Substitutions in a minibinder for ribosomal protein uL10

The target was uL10, a protein of the large ribosomal subunit, from Pseudomonadota. Its site combined a largely hydrophobic surface, formed by helices and loops, with nearby strands and a scattering of charged side chains.

Target sequence: MALNLAQKKEVVAELANVATKAHSLVAAEYAGLTVEQLTELRKKARETGVFLKVAKNTLVRRAVEGTEFECTKDQLTGPLVYAFSTEDPGAAGRLIKEFAKANEQLKAKLVAIGGKAYPASHVDVLASLPTREQALGMLLSVLVQPATMLVRVLAEPASQLARATNAVAQQKQAA

Starting binder, 65 residues: SEMKKITRKQLKQTKKNVMFLEYIYIKIKRNNGDDKEAKKEMKEIEKKIKELEKVKEIQKELLAS

Here is the predicted structure of the unmutated complex.
Amino acid sequence: MALNLAQKKEVVAELANVATKAHSLVAAEYAGLTVEQLTELRKKARETGVFLKVAKNTLVRRAVEGTEFECTKDQLTGPLVYAFSTEDPGAAGRLIKEFAKANEQLKAKLVAIGGKAYPASHVDVLASLPTREQALGMLLSVLVQPATMLVRVLAEPASQLARATNAVAQQKQAA
Amino acid sequence: SEMKKITRKQLKQTKKNVMFLEYIYIKIKRNNGDDKEAKKEMKEIEKKIKELEKVKEIQKELLAS
């Protein structure tokens, strides 16, 4: 039996709540997966901090409106499973990449992060993104100079006080 | 060739750096977008993304030739 209007609204609300908090999204074609394989994928998602949902594309398009994942709405075709990284930006990429090695029927379709959509080939790039603890080193190496304030905001809420102190100290170091 | 192998590796790293900076930009915007210092750092991130996008296009051209 197809979902009624109230059930569709519940799915959209659930997806929208996740989409406002998630760090990244991977959409993948799941055709050809057995029920057992899909169940195992769901287990691994729970273990790795990934929200995994098979949902109709029309509901997902509605759910991502107004979020950083809105960029995907014109690229959702065919039956897809949606994996949102809830804890670190690379989790969904690692999940899909590793599961697809053993289960070739799972095929990444797109990756979304930072308000942009990327082709399936970027799943490897997403999987390589640093965890929370590794982010400081990568940010510093990419920006050439310390972005101390921004890294501390991303690492912990309590670091806002330390952030302000460090910004003042770094300005004085230029002397 | 060996030069194309090196260029492919550099392209992958450039893609990773762009993707990471865009993630950082959005996270700062969501968490602290109104803060004056955060806005200044967001502009620096935007400048770096634009630089890396140009590097990425050059790397793609080298691999296509």

All structures and binding outcomes here came from computation, and none was measured. In the starting model, the binder's first helix made most of the contacts. Its M19 sat among target I113, Y118, H122, V125, L126 and L129, with F20 and Y23 covering neighboring patches, while the second helix touched the target more sparsely. Each mutant was compared with the current lead, which at first was the starting binder.

Carrying N to L at position 31, the binder was predicted to attach less firmly. N31, at the end of the first helix, had only grazed target V153, and the mutant could not be placed reliably on the target. So slight a contact did not explain the loss.

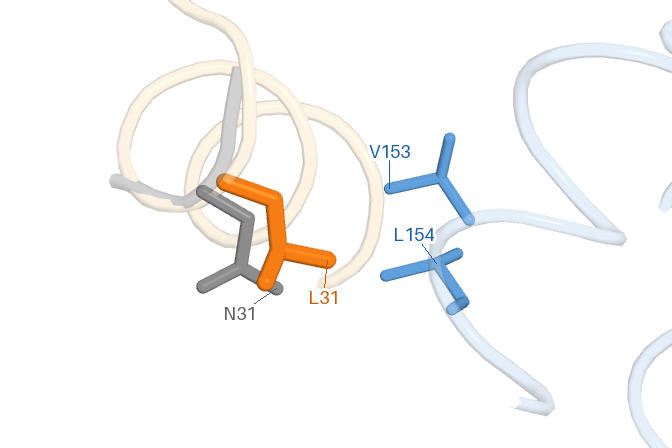
N (gray) to L (orange) at binder position 31, overlaid on the earlier pose, with target V153 and L154 in blue. Dashes in these pictures mark polar contacts in a single prediction; some don't hold up in repeat predictions, and the text doesn't count them.

In the presence of D to E at position 35, modelled binding appeared greatly diminished. D35 lay in the loop between the binder's helices without a stable target contact, and the mutant had no dependable pose. Since the charge was unchanged, the extra length may have disturbed the loop itself.

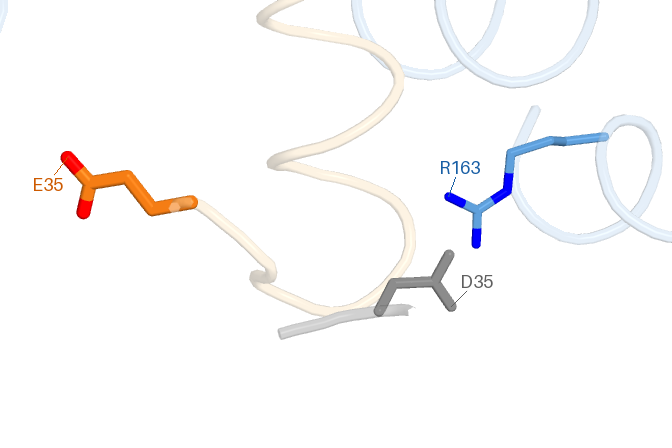
D to E at position 35, overlaid on the earlier pose, with target R163.

The substitution E to D at position 41 tended to leave predicted binding alone. From the second helix, E41 had brushed target A147, M149 and L150. The shorter aspartate made no lasting contact and the pose shifted, which suggested that the glutamate had contributed little.

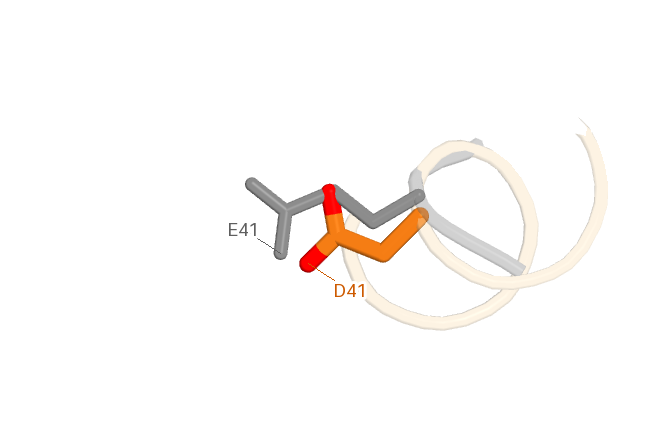
E to D at position 41, with the old binder overlaid on the new pose and no target residue near enough to draw.

In the model, D to Q at position 35 rendered the binder less sticky toward the target. There had been no steady contact to lose, and the mutant's placement was uncertain. Glutamine shares glutamate's length but not its charge, again pointing to a loop that suited a short side chain.

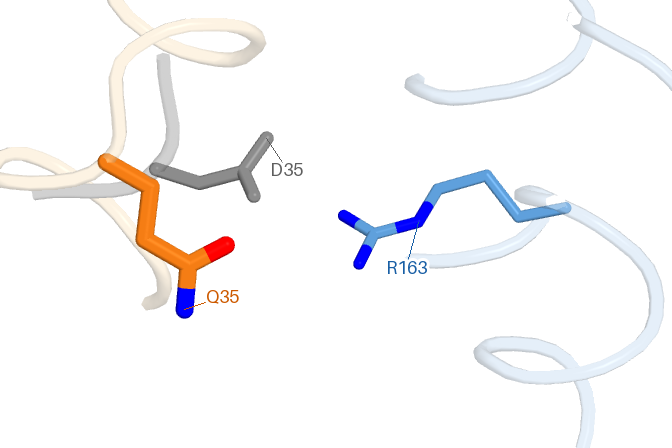
D to Q at position 35, overlaid on the earlier pose, with target R163.

With M to F at position 19, the binder was expected to attach far less firmly. Methionine had nestled in the pocket around target I113, Y118 and L126, whereas phenylalanine yielded no convincing pose. Both are hydrophobic, but a rigid ring probably could not follow the contours that a flexible chain had fitted.

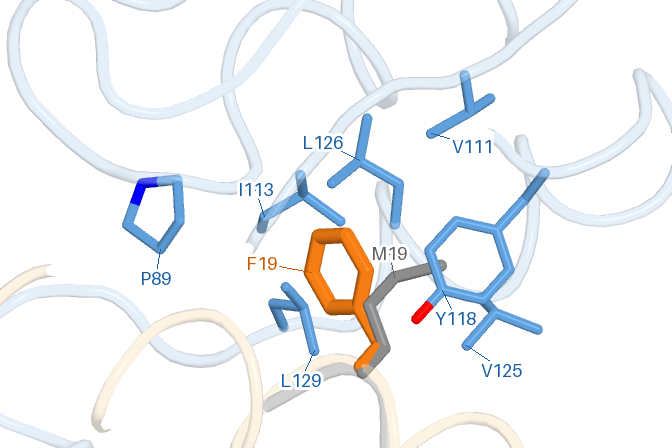
M to F at position 19, overlaid on the earlier pose, with target P89, V111, I113, Y118, V125, L126 and L129.

With E to I at position 41 in place, predicted binding appeared enhanced. Where glutamate had skimmed the surface, isoleucine rested against target Q145, L150 and V153. The pose shifted, binder I28 reached target V153 and L154, and binder K27 gained a salt bridge to target E68. A hydrophobic side chain seemed to suit this greasy patch better than either acid, and the mutant became the current lead.

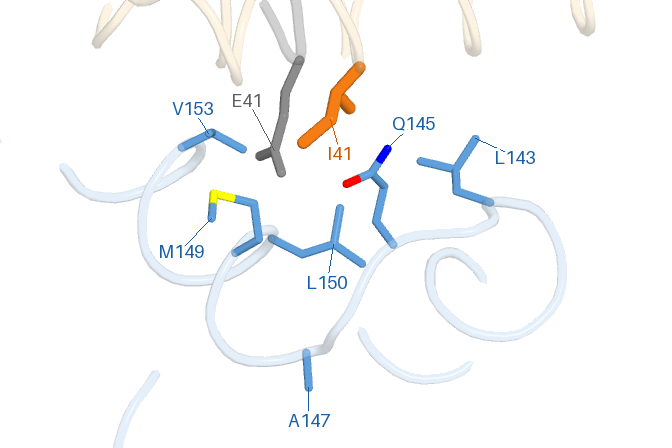
E to I at position 41, with target L143, Q145, A147, M149, L150 and V153.

Next came K to L at position 16, which sharply worsened computed binding. In the first helix, K16 had lain against target S128 and L129 and donated a hydrogen bond to the S128 backbone. The mutant found no reliable pose, perhaps because leucine offered hydrocarbon without a polar tip.

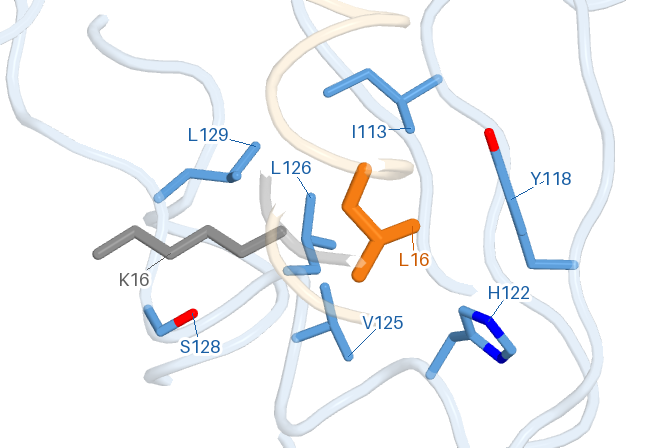
K to L at position 16, overlaid on the earlier pose, with target I113, Y118, H122, V125, L126, S128 and L129.

Changing D to N at position 35 left the modelled binder about as sticky as before. Aspartate grazed target V153 in the current lead, and asparagine made no persistent contact. The two are alike in size and both can support turns, so shape and polarity seemed to matter more than charge. The lead kept D35.

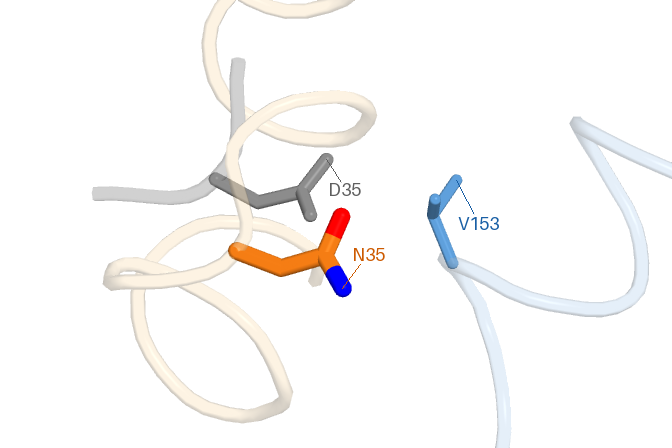
D to N at position 35, with target V153.

Carrying M to W at position 19, the binder was predicted to hold the target much less firmly. Methionine's fit among target I113, Y118, V125 and their neighbors gave way to an uncertain pose. As with phenylalanine, the likely reason was too little room for an aromatic ring.

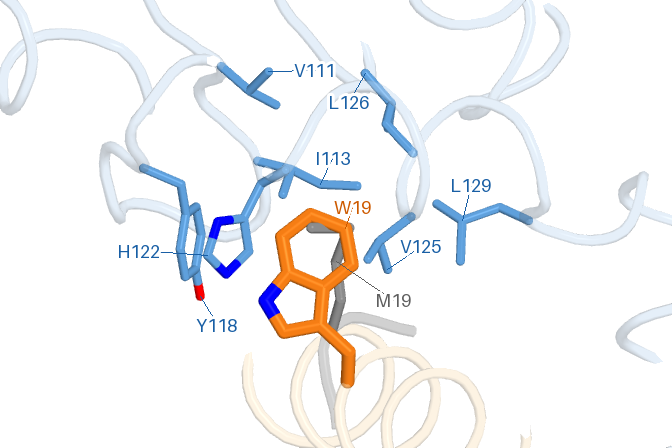
M to W at position 19, with target V111, I113, Y118, H122, V125, L126 and L129.

In the presence of K to G at position 27, computed binding appeared much diminished. K27 had paired with target E68 from the first helix, and the mutant could not be positioned with confidence. Glycine both removes a side chain and tends to loosen a helix, so either effect could have contributed.

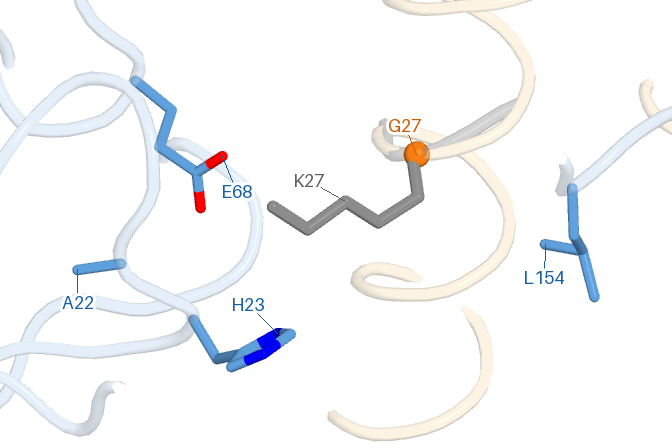
K to G at position 27, overlaid on the earlier pose, with target A22, H23, E68 and L154.

The substitution K to T at position 27 worsened predicted binding, though less than glycine had. The salt bridge to target E68 disappeared, leaving only a faint touch on target L154. Both replacements were consistent with a preference for a long side chain that sits comfortably in a helix.

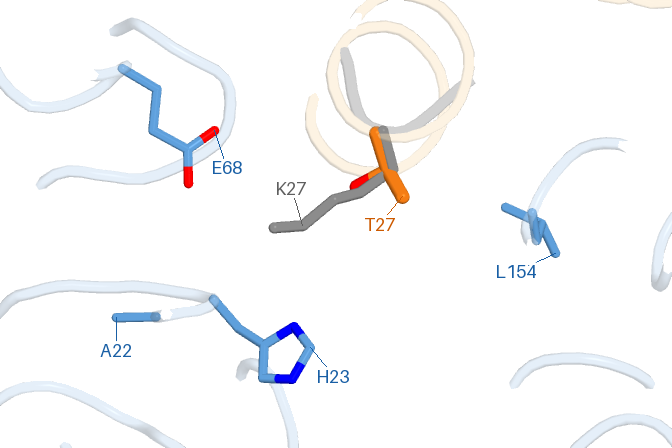
K to T at position 27, with target A22, H23, E68 and L154.

In the model, D to L at position 35 made the binder far less sticky. Aspartate's glancing contact with target V153 hardly accounted for this, and the mutant had no trustworthy pose. Taken with the other substitutions here, the result suggested that the loop needed a residue both short and polar.

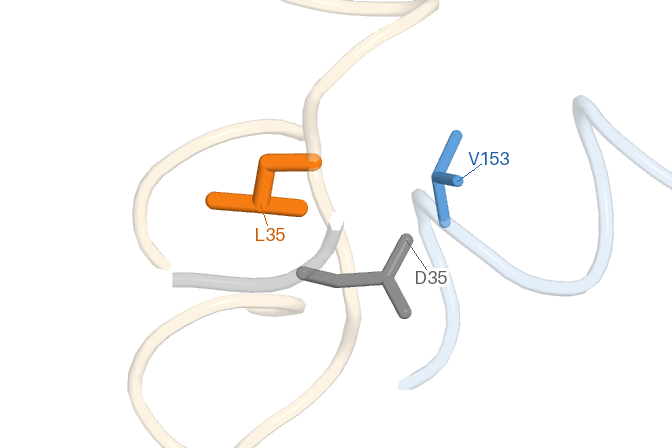
D to L at position 35, overlaid on the earlier pose, with target V153.

Bearing I to M at position 26, the binder was expected to attach more firmly. Both residues lay against target E68 and G114 from the first helix, so the contacts did not explain the gain, although methionine's flexibility or its liking for helices may have helped. Binder K27 lost its salt bridge to E68, suggesting that this pairing was dispensable. The mutant became the current lead, carrying M26 and I41.

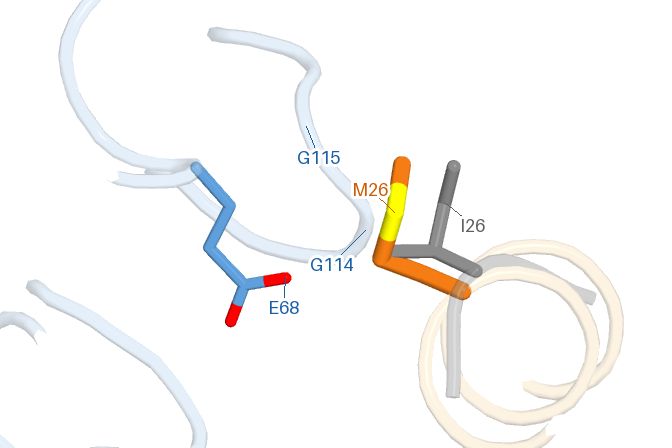
I to M at position 26, with target E68, G114 and G115.

With M to T at position 26, modelled binding appeared diminished. Threonine kept the contacts with target E68 and G114 and added a hydrogen bond to the G114 backbone, but binder L21 and K48 both lost touch with target V142. Like isoleucine, threonine branches close to the backbone, which may have suited this helical position less well.

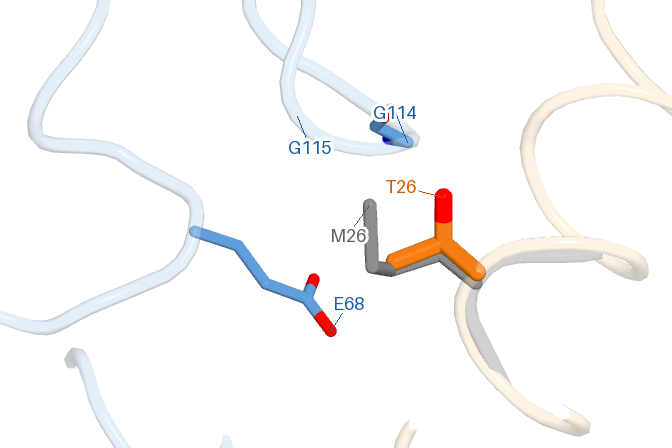
M to T at position 26, with target E68, G114 and G115.

Next came K to F at position 12, which improved computed binding. The lysine, in the first helix, had sat near another positive charge, target K97. Phenylalanine instead settled against target D124, V125 and S128. Relief of repulsion and added packing probably both helped, though this mutant could not separate them. It became the current lead, with F12 joining M26 and I41.

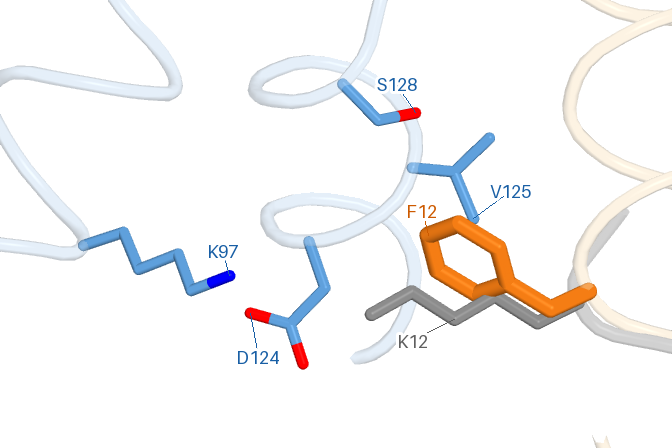
K to F at position 12, with target K97, D124, V125 and S128.

Changing K to Y at position 16 rendered the modelled binder much less sticky. Tyrosine kept lysine's packing against target S128, L129 and M138 and added P130, while binder K15 reached target H122. However, the hydrogen bond to the S128 backbone was gone. Alongside the leucine result, this implied that packing could not stand in for lysine's charged, hydrogen-bonding tip.

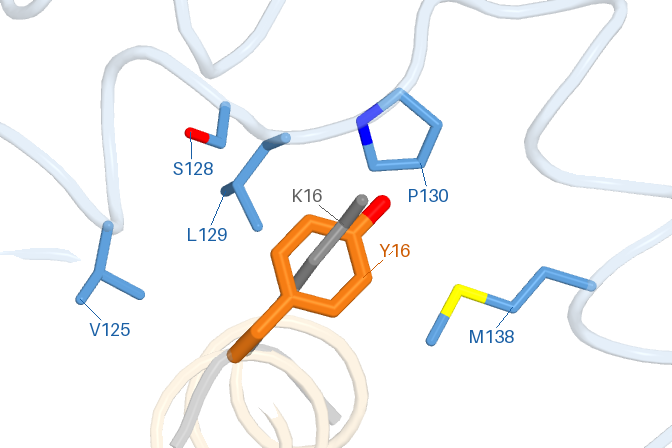
K to Y at position 16, with target V125, S128, L129, P130 and M138.

Carrying E to Q at position 22, the binder was predicted to attach with about equal firmness. E22, in the first helix, had formed a salt bridge with target K116. Glutamine still touched K116 and also met target G114, hydrogen bonding to its backbone. One polar interaction apparently made up for the other, and the lead kept E22.

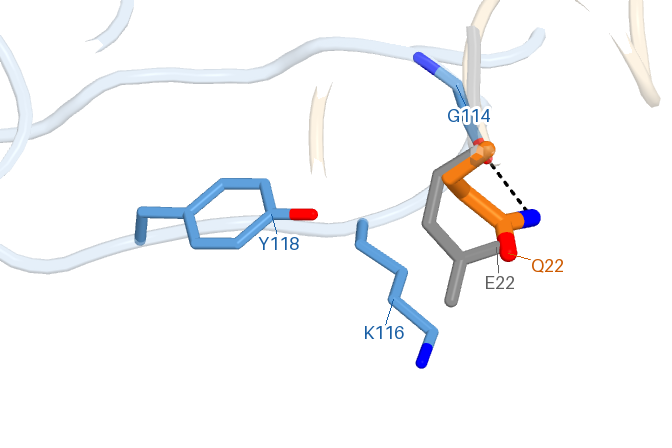
E to Q at position 22, with target G114, K116 and Y118.

In the presence of K to E at position 48, predicted binding appeared greatly diminished. Lysine had leaned on target V142 from the second helix, whereas glutamate held no steady contact. Binder E22 gained a hydrogen bond to target Y118, but binder I24 lost target L139 and L154, and binder K27 also lost L154. The charge reversal seemed to loosen packing well beyond its own position.

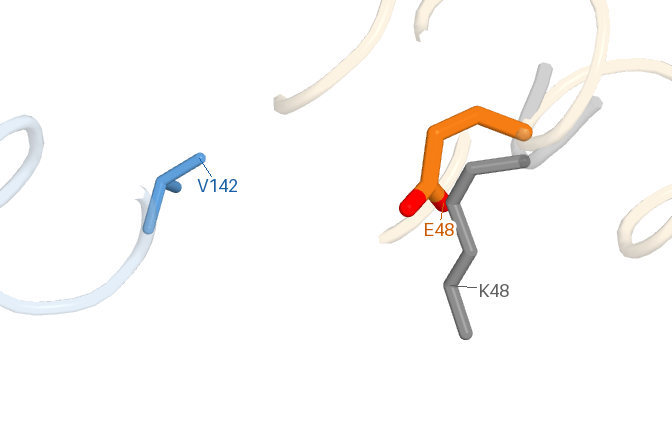
K to E at position 48, with target V142.

The substitution K to F at position 48 worsened modelled binding. The pose shifted, and phenylalanine met target A147, L150 and V151 instead of V142. Binder N17 and L21 picked up target L154, but binder K16, L21 and I24 lost target M138, V142 and L154, respectively. The new contacts apparently did not repay those given up.

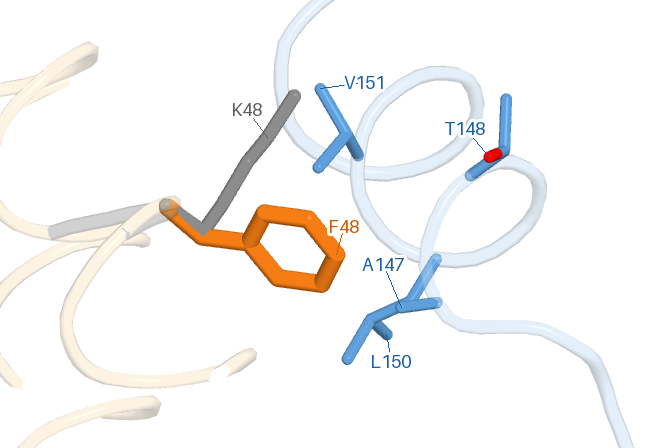
K to F at position 48, with the old binder overlaid on the new pose, and target A147, T148, L150 and V151.

The best design overall combined K to F at position 12, I to M at position 26 and E to I at position 41. It was predicted to bind far better than the starting binder, and its interface was modelled with confidence.

Final sequence: SEMKKITRKQLFQTKKNVMFLEYIYMKIKRNNGDDKEAKKIMKEIEKKIKELEKVKEIQKELLAS

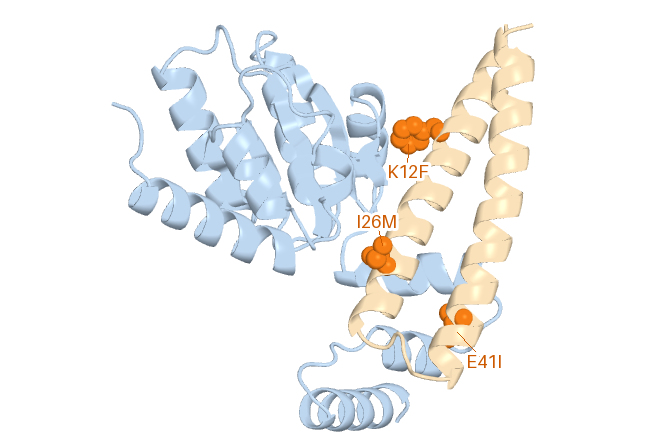
The whole final complex, with the target in pale blue, the binder in pale orange and the side chains that differ from the start as orange spheres.

The predictions favored a binder whose first helix laid a hydrophobic face across the target. That meant phenylalanine at position 12 against target V125, flexible methionine at 19 in the pocket around target I113 and L126, and methionine at 26 beside target G114. Binder F20, Y23, I24 and I28 completed this face, although they were never varied. On the second helix, hydrophobic isoleucine at 41 was preferred to an acid against target L150 and V153.

Around that core, the predictions favored lysine at binder position 16, where it bonded to the target backbone, and at 27 and 48, where it lay against target L154 and V142. Position 22 accepted glutamate or glutamine. Loop position 35 suited a short polar residue, either asparagine or aspartate, and the latter paired with target R152 in the final model. The choices to avoid were aromatic rings at 19, leucine or tyrosine at 16, threonine at 26, glycine or threonine at 27, leucine at 31, longer or nonpolar residues at 35, and glutamate or phenylalanine at 48.